Q: What is the target, and where is the site?

A: It is a coiled-coil domain-containing protein from the tick genus Rhipicephalus, possibly just one domain of it. The site is a mostly helical surface mixing hydrophobic and charged side chains. Nothing here has been made or tested; all structures and binding effects are predictions.

Q: The target sequence is: MAEAASRESFAILCGMIEYVLTTSKLKLESSDYIPGGAFPEDESTRDALSQVLENTAFFGEIILRLPNIAHAVLNMNKAGAVVLNWAIGFSNSTELYDETTTKLINLVAQELGLVERDPNYHNPYAVKQAKSESPVPPTEPVPKKKKKKIQRGPRLSRAEL

The starting binder, a 63-residue minibinder, is: VETAAEFRDRIFGERRLRQYHALLDTFLRRIGGDDSEDVRAVKEQLEELADEFWPRAERARAE

The predicted pose of the binder on its target:
């Protein structure tokens, strides 16, 4: 009931992300761009590329922080799950992400079961109740602010990225 | 023509972080009338995520 309301809120976000990713995928497929290949000179193609890379990373950050809700919603939205799976693989193949975002997307792929999990897989972003029995320590409010500042390149953009 | 390096700077730059913050803020407003505990928890998590996207200097000035 209350969980159903939280799932509805996440499902709205998922639908928005699905629309953007699907639209951008169609634009990229009608272009000559090949992920990992020559960087596109066409502005429309670069815009579609940025939409995929940015929104995949954005949604991935939310998925890792709210994995149980994300699993529930994506199980009920197969089209969203399919386009997200494509977007994760596509984004990795472009090699355009920085190191931090590359690690993020790898965690997302493992969280969602899109690739085989590392035996040492740990989602450091999950805010879970202490009832989790994962092989890694529960991620109770270990200083989220400190981890957030350290892990994000844009948080460091003033100094370097 | 934009280079790959310039493209990467653009997609991870402060302007894009503001765009993500605005999108997240719009999402939070769309669900803003739901006061259930689970929706409030989702809102709090997403507000913390939005804070990660907002420049630290702007938050420090507001302090």
């Amino acid at each position: 009931m209350a969980e159903a309301a939280s799932r509805e809120s996440f499902a709205i976000l998922c639908g928005m992300i699905e629309y953007v990713l699907t639209t951008s995928k169609l634009k990229l497929e009608s272009s000559d761009y090949i992920p990992g290949g020559a960087f596109p000179e066409d502005e429309s193609t670069r815009d579609a590329l940025s939409q995929v890379l940015e929104n995949t990373a954005f949604f991935g950050e939310i998925i890792l922080r709210l994995p149980n809700i994300a699993h529930a919603v994506l199980n009920m939205n197969k089209a969203g799950a399919v386009v997200l799976n494509w977007a994760i693989g596509f984004s990795n193949s472009t090699e355009l992400y920085d190191e931090t975002t590359t690690k993020l997307i790898n965690l997302v792929a493992q969280e969602l079961g899109l690739v085989e999990r590392d035996p040492n897989y740990h989602n450091p972003y999950a805010v879970k109740q202490a009832k989790s029995e994962s092989p890694v320590p529960p991620t109770e409010p270990v200083p989220k602010k400190k981890k957030k500042k350290i892990q994000r390149g844009p948080r460091l953009s003033r100094a370097e990225l | 023509v934009e280079t790959a390096a310039e493209f990467r700077d653009r997609i991870f730059g402060e302007r894009r972080l503001r765009q993500y913050h605005a999108l997240l803020d719009t999402f939070l407003r769309r669900i803003g009338g739901d006061d259930s505990e689970d929706v409030r928890a989702v809102k709090e998590q997403l507000e913390e995520l939005a804070d990660e996207f907002w420049p630290r200097a702007e938050r420090a000035r507001a302090e």

Round 1 changes the binder by E2A/L49V. The start has no reliably placed interface, so neither old residue has known contacts. True or false: the pair weakens predicted binding.

A: True. The variant also lacks a dependable placement. Both side chains get shorter, but no contacts explain the result, and the start remains the current lead.

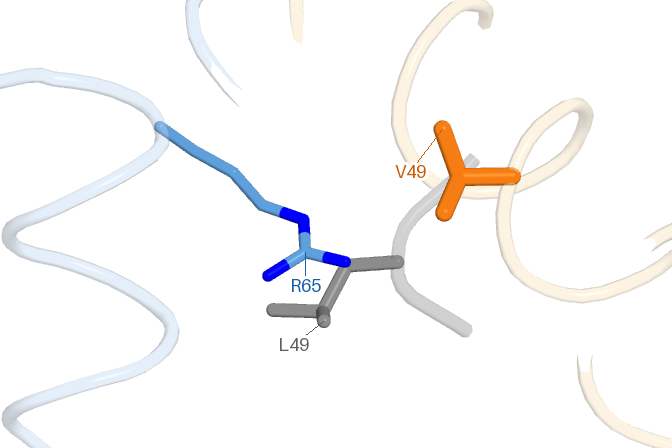
L49V near target Arg65, with the old binder laid onto the new pose, the old side chain gray, the new one orange and target residues blue. Throughout, dashed lines are the polar contacts of just the one model drawn; the text counts only contacts that most of the models share.

Q: Round 2 is F7W/R10Y/D38E, again with no contacts to go on. Is this version predicted to bind better than the current lead?

A: No, it is a poorer binder in the model. It adds aromatic bulk and removes a positive charge, but its position stays uncertain, leaving the cause open.

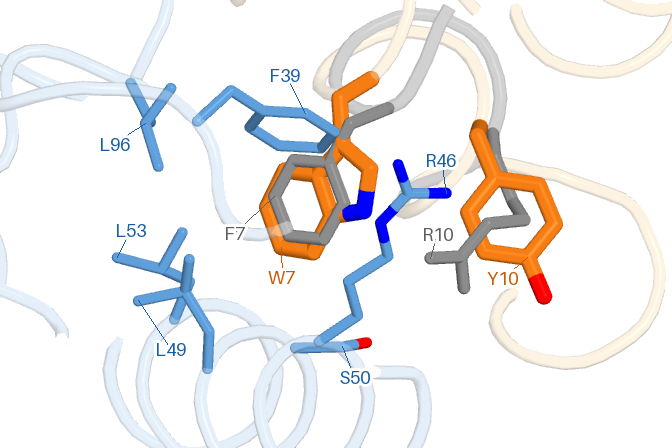
F7W and R10Y with target Phe39, Arg46, Leu49, Ser50, Leu53 and Leu96.

Q: Round 3 is F7W/I11Q/E58K, on the same unplaced binder. What does it do to predicted binding?

A: It impairs it, and still no clear interface emerges. Trp7 appears in this loss and the previous one, but never alone, so it cannot take the blame.

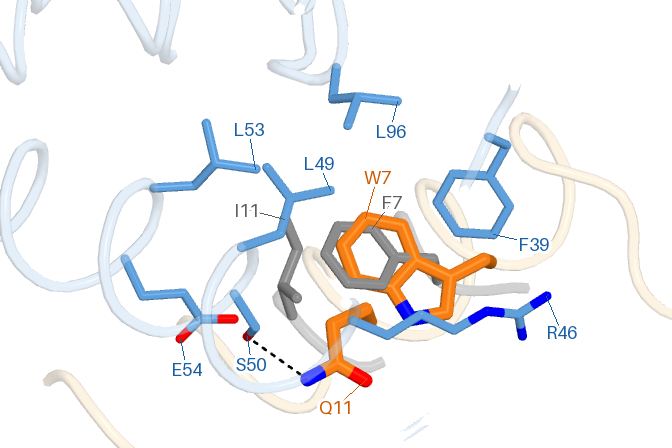
F7W and I11Q with target Phe39, Arg46, Leu53, Glu54 and Leu96.

Q: Round 4 is I11L/Y20H/Q45A, also at positions without established contacts. True or false: predicted binding weakens.

A: False, it becomes far stronger, and a defined interface appears. Binder Leu11 rests against target Ser50, Leu53 and Glu54. His20 lies against target Glu54 and Phe58 and hydrogen-bonds to Asn55, while Ala45 only grazes target Arg65 and Leu66. Histidine plausibly suits this partly polar spot by offering a compact ring that can hydrogen-bond, but the changes share the credit. All three carry forward in the current lead.

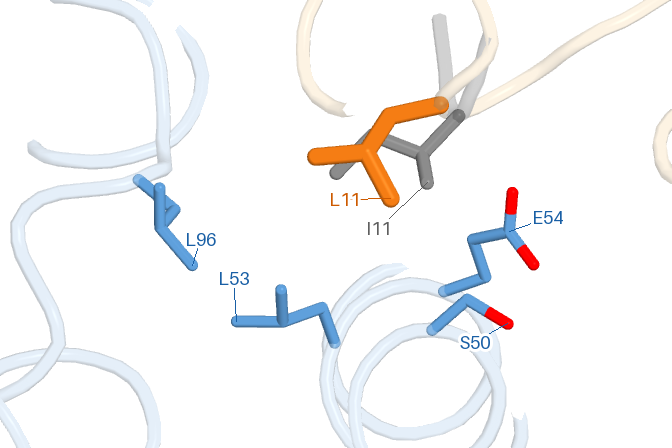
I11L with target Ser50, Leu53, Glu54 and Leu96.

Q: Round 5 is F53Y/R59W. Binder Phe53 sits against target Phe58, and Arg59 brushes target Arg158. Is this a better binder in the model?

A: No, a poorer one. Tyr53 only skims target Phe58 and Glu61, and Trp59 has no lasting contact. The binder moves, bringing Ala45 against target Leu66 but breaking the salt bridges from its Arg30 and Arg56 to target Glu8 and Glu61. The added hydroxyl may disturb the aromatic pairing, though Trp59 could contribute.

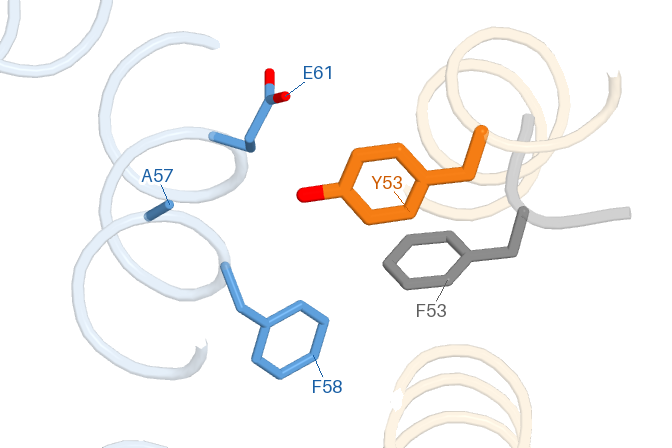
F53Y with target Ala57, Phe58 and Glu61, the old binder laid onto the new pose.

Q: Round 6 is L46F, where the binder's leucine meets target Leu66. Explain its effect on predicted binding.

A: It impairs binding. Phe46 reaches target Leu13 as well as Leu66, but the binder repositions and its Phe27 leaves target Phe10. The larger ring probably crowds an already fitted patch.

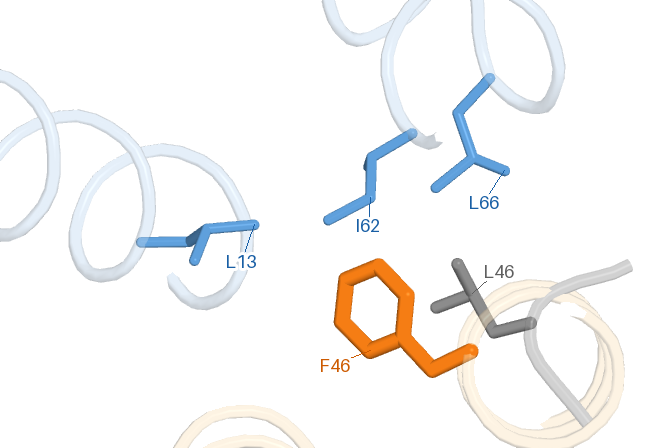
L46F with target Leu13, Ile62 and Leu66.

Q: Round 7 is D38E. Binder Asp38 makes glancing contact with target Glu3. True or false: predicted binding weakens.

A: False, it hardly moves. Despite some repositioning, Glu38 has the same marginal contact with the same charge, which probably explains the tie. Asp38 stays.

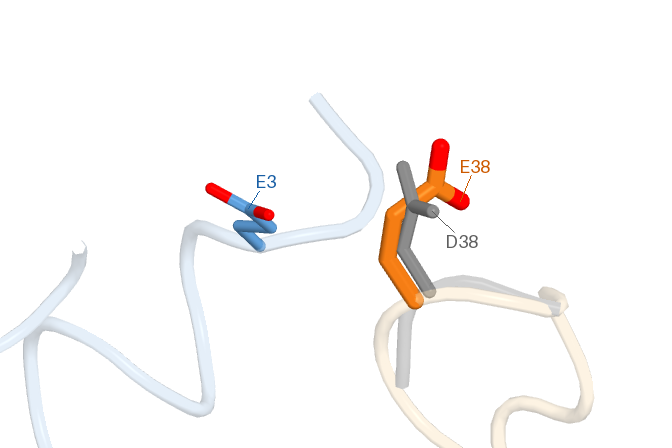
D38E beside target Glu3.

Q: Round 8 is T3W/L24Y. Binder Thr3 grazes target Phe39, and Leu24 nestles against target Phe58 and Ile62. Is the result expected to beat the current lead?

A: No, it is predicted to bind far more weakly and can no longer be placed reliably. Tyrosine may be too large and polar for the hydrophobic spot that leucine fills, although Trp3 adds bulk too.

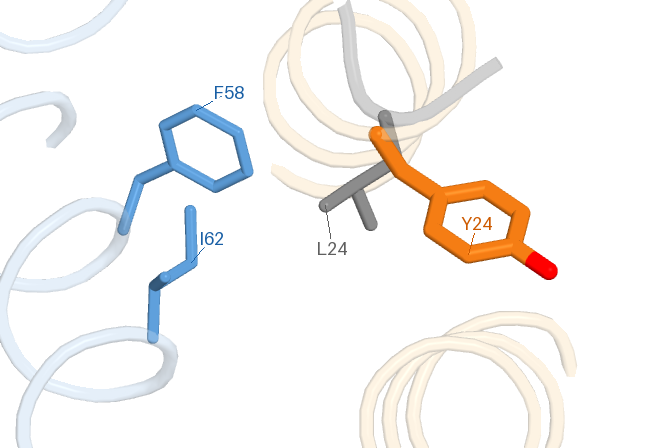
L24Y with target Phe58 and Ile62, the variant laid onto the earlier design's pose.

Q: Round 9 is R56Y. Binder Arg56 forms a salt bridge with target Glu61, while lying near the like-charged Arg65. What happens to predicted binding?

A: It is impaired. Tyr56 merely brushes target Arg158. Binder Leu24 also loses target Ile62, and binder Arg30 loses target Glu8 and Ile12. The salt bridge seems to be worth more than relief from the nearby positive charge.

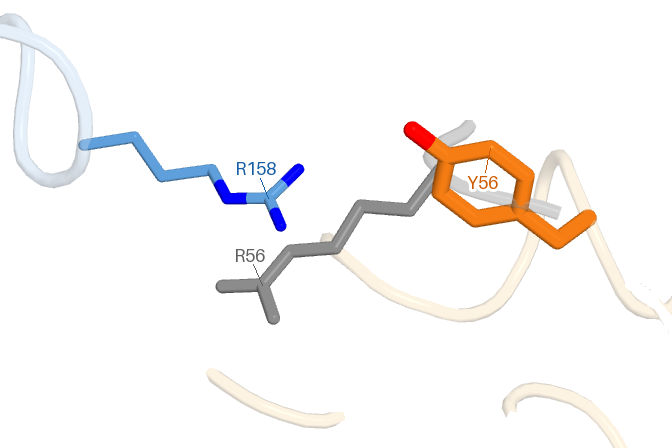
R56Y with target Arg158, the old binder laid onto the new pose.

Q: Round 10 is F27Y/S36P/L49F. Binder Phe27 lies against target Ser9, Phe10, Leu13 and Leu66, Ser36 skims target Ala2, and Leu49 contacts target Glu61, Ile62 and Arg65. True or false: predicted binding weakens.

A: True, by a wide margin. The binder sits differently, with Tyr27 against target Ile62 and neither Pro36 nor Phe49 holding a contact. Even the distant binder Phe7 loses target Leu96. Enlarging two fitted side chains may spoil the packing, and proline may constrain the loop; their effects cannot be separated.

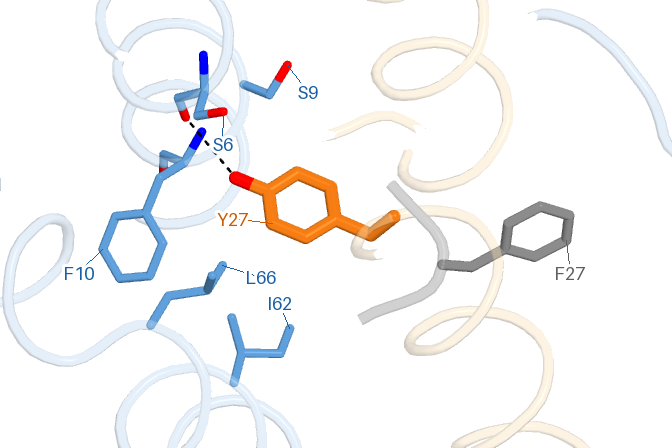
F27Y with target Ser9, Phe10, Ile62 and Leu66, the old binder laid onto the new pose.

Q: Round 11 is L11I/V39A. Binder Leu11 touches target Ser50, Leu53 and Glu54, and Val39 touches target Ala2. Is this predicted to be the better binder?

A: No, it is poorer. Ile11 keeps the same partners, while Ala39 loses its contact. As the binder moves, its Asp34 and Val42 pick up target Ala5 and Ser6, but its Phe12 stops resting on target Glu54 and Ala57, and its Arg16 loses a salt bridge to Glu54. Isoleucine's branching near the backbone may unsettle the loop, or the smaller Ala39 may let the binder slip.

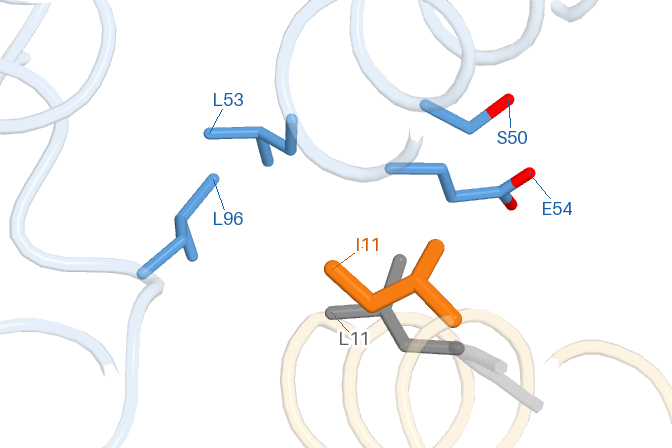
L11I with target Ser50, Leu53, Glu54 and Leu96.

Q: Round 12 is V42M. Binder Val42 rests on target Leu66 and Ile69. Explain what it does to predicted binding.

A: It leaves binding about the same. Met42 keeps both partners and adds target Ser6 and Phe10. The binder adjusts, with gains including a hydrogen bond from its Arg16 to target Ser50, but its Leu24, Phe27 and Arg30 lose target Ile62, Phe10 and Glu8, respectively. Gains and losses apparently cancel, and Val42 stays.

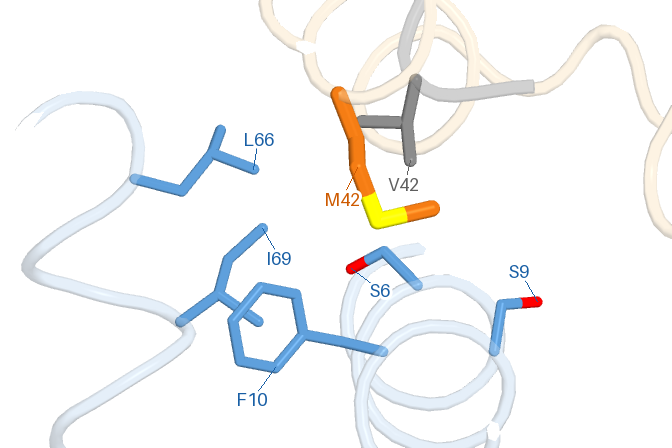
V42M with target Ser6, Ser9, Phe10, Leu66 and Ile69.

Q: Round 13 is E6R. Binder Glu6 has no persistent target contact. True or false: predicted binding weakens.

A: False, it strengthens. Arg6 has no persistent contact either, and the binder resettles, losing the salt bridge from its Arg30 to target Glu8. The contacts don't explain the gain; longer-range charge effects are one possibility. E6R joins the current lead.

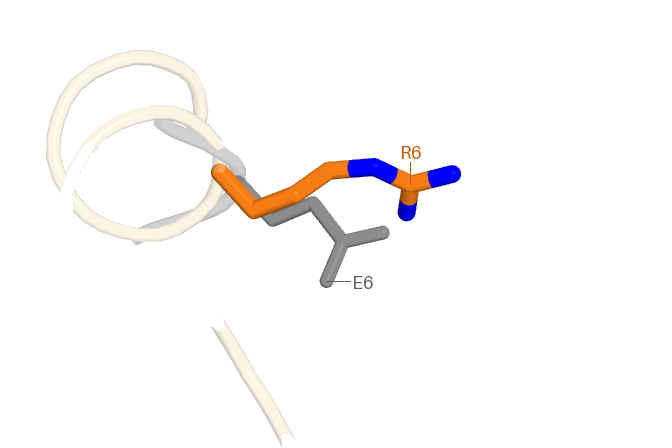
E6R, with no target residue close enough to draw.

Q: Round 14 is F7S/R56I. Binder Phe7 sits among target Phe39, Arg46, Leu49, Ser50, Leu53 and Leu96, and Arg56 pairs with target Glu61 near Arg65. Does this improve on the current lead in the model?

A: No, it is a far poorer binder, with no trustworthy placement. Serine presumably cannot fill the largely hydrophobic pocket, and isoleucine cannot form the salt bridge. Round 9 suggests that losing Arg56 accounts for some of the cost.

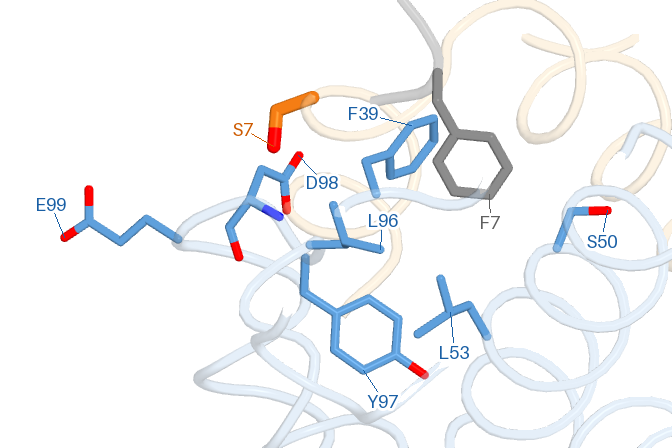
F7S with target Phe39, Ser50, Leu53 and Leu96, the variant laid onto the earlier design's pose.

Q: Round 15 is G32A/W54L. Neither binder residue holds a target contact. What is the effect on predicted binding?

A: It is greatly enhanced. Neither new residue engages the target, but the binder reseats, its His20 fitting more closely against target Asn55 while its Glu48 loses a salt bridge to target Lys128. That hardly explains so large a gain. Alanine favors helices more than glycine does, and Leu54 may alter the binder's own packing, so the benefit could be indirect. Both enter the current lead.

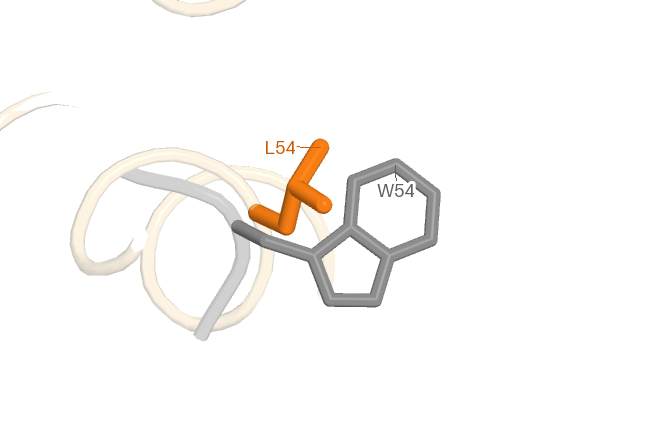
W54L, with no target residue close enough to draw.

Q: Round 16 is R10Y/F12E. Binder Arg10 lies near the like-charged target Arg46. Phe12 rests against target Glu54, Ala57 and Tyr97, and its backbone hydrogen-bonds to Glu54. True or false: predicted binding weakens.

A: True, greatly. Tyr10 holds no contact, and Glu12 ends up near the negative target Asp47. The displaced binder gains a hydrogen bond from Arg16 to target Ser50, but its Glu2 and Ala4 lose target Arg46 and Phe39. Putting an acid in place of a well-packed ring beside target Glu54 is a likely cause, though Tyr10 also appeared in round 2's loss.

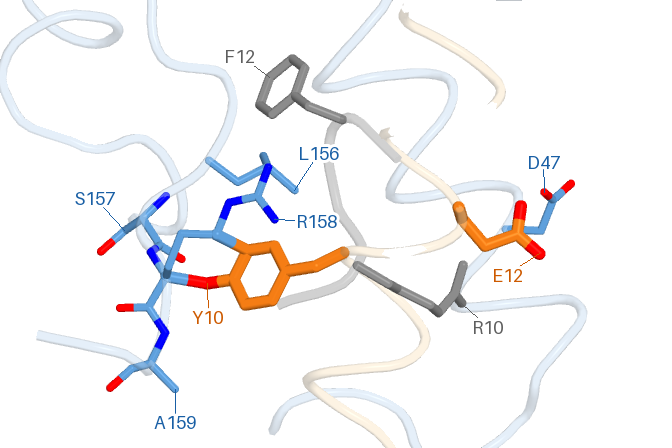
F12E and R10Y with target Asp47, Leu156 and Arg158, the old binder laid onto the new pose.

Q: Round 17 is F27L/D34N. Binder Phe27 now contacts target Ser9, Phe10 and Leu13, with a backbone hydrogen bond to Ser9, and Asp34 touches target Ala2. Is this predicted to bind better?

A: No, worse. Asn34 keeps its contact, but Leu27 loses target Phe10 and the hydrogen bond, and binder Arg30 leaves target Ser9. Leucine probably fills this space less well than phenylalanine, although Asn34 also removes a charge.

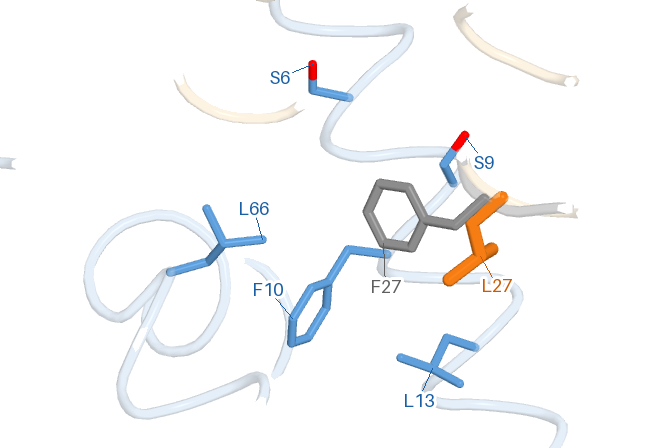
F27L with target Ser6, Ser9, Phe10, Leu13 and Leu66.

Q: Which design is best overall?

A: The one from round 15, carrying E6R/I11L/Y20H/G32A/Q45A/W54L. It has a confidently modelled interface and is predicted to bind far better than the start.

Its sequence is: VETAARFRDRLFGERRLRQHHALLDTFLRRIAGDDSEDVRAVKEALEELADEFLPRAERARAE

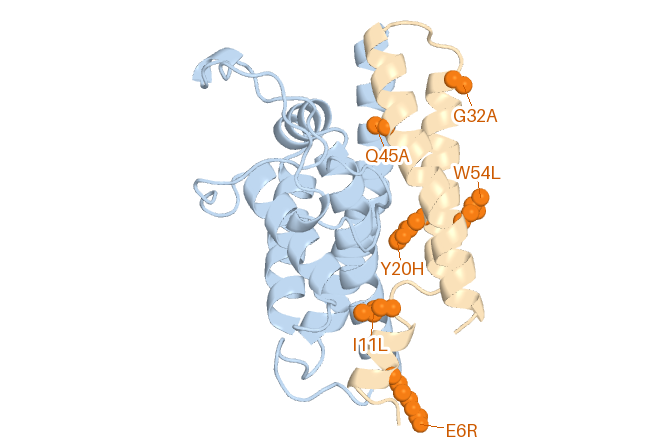
The whole final complex, with the target pale blue, the binder pale orange and side chains that differ from the start as orange spheres.

Q: What does this target want from a binder?

A: The predictions favor closely fitted hydrophobic side chains. Binder Phe7, Leu11 and Phe12 cover the region around target Leu53, Leu96 and Tyr97. Binder Leu23, Leu24 and Phe53 gather around target Phe58, and Phe27 meets target Phe10 and Leu13. Binder Val42 and Leu46 rest on target Leu66, and Leu49 on target Ile62.

They also favor matched polar partners: binder His20 for target Asn55, Arg16 for target Glu54, Arg56 for target Glu61, Glu2 for target Arg46, and Glu52 for target Arg65 and Arg155. Away from the interface, they favor Arg6 and the Ala32/Leu54 pair, for reasons that remain uncertain.

The clearest things to avoid, each seen alone, are phenylalanine at binder position 46 and tyrosine in place of Arg56. Combined changes also caution against replacing the phenylalanines at 7, 12, 27 and 53 or enlarging the leucines at 24 and 49. Extra contacts at one position are not enough when the binder gives up others to make them.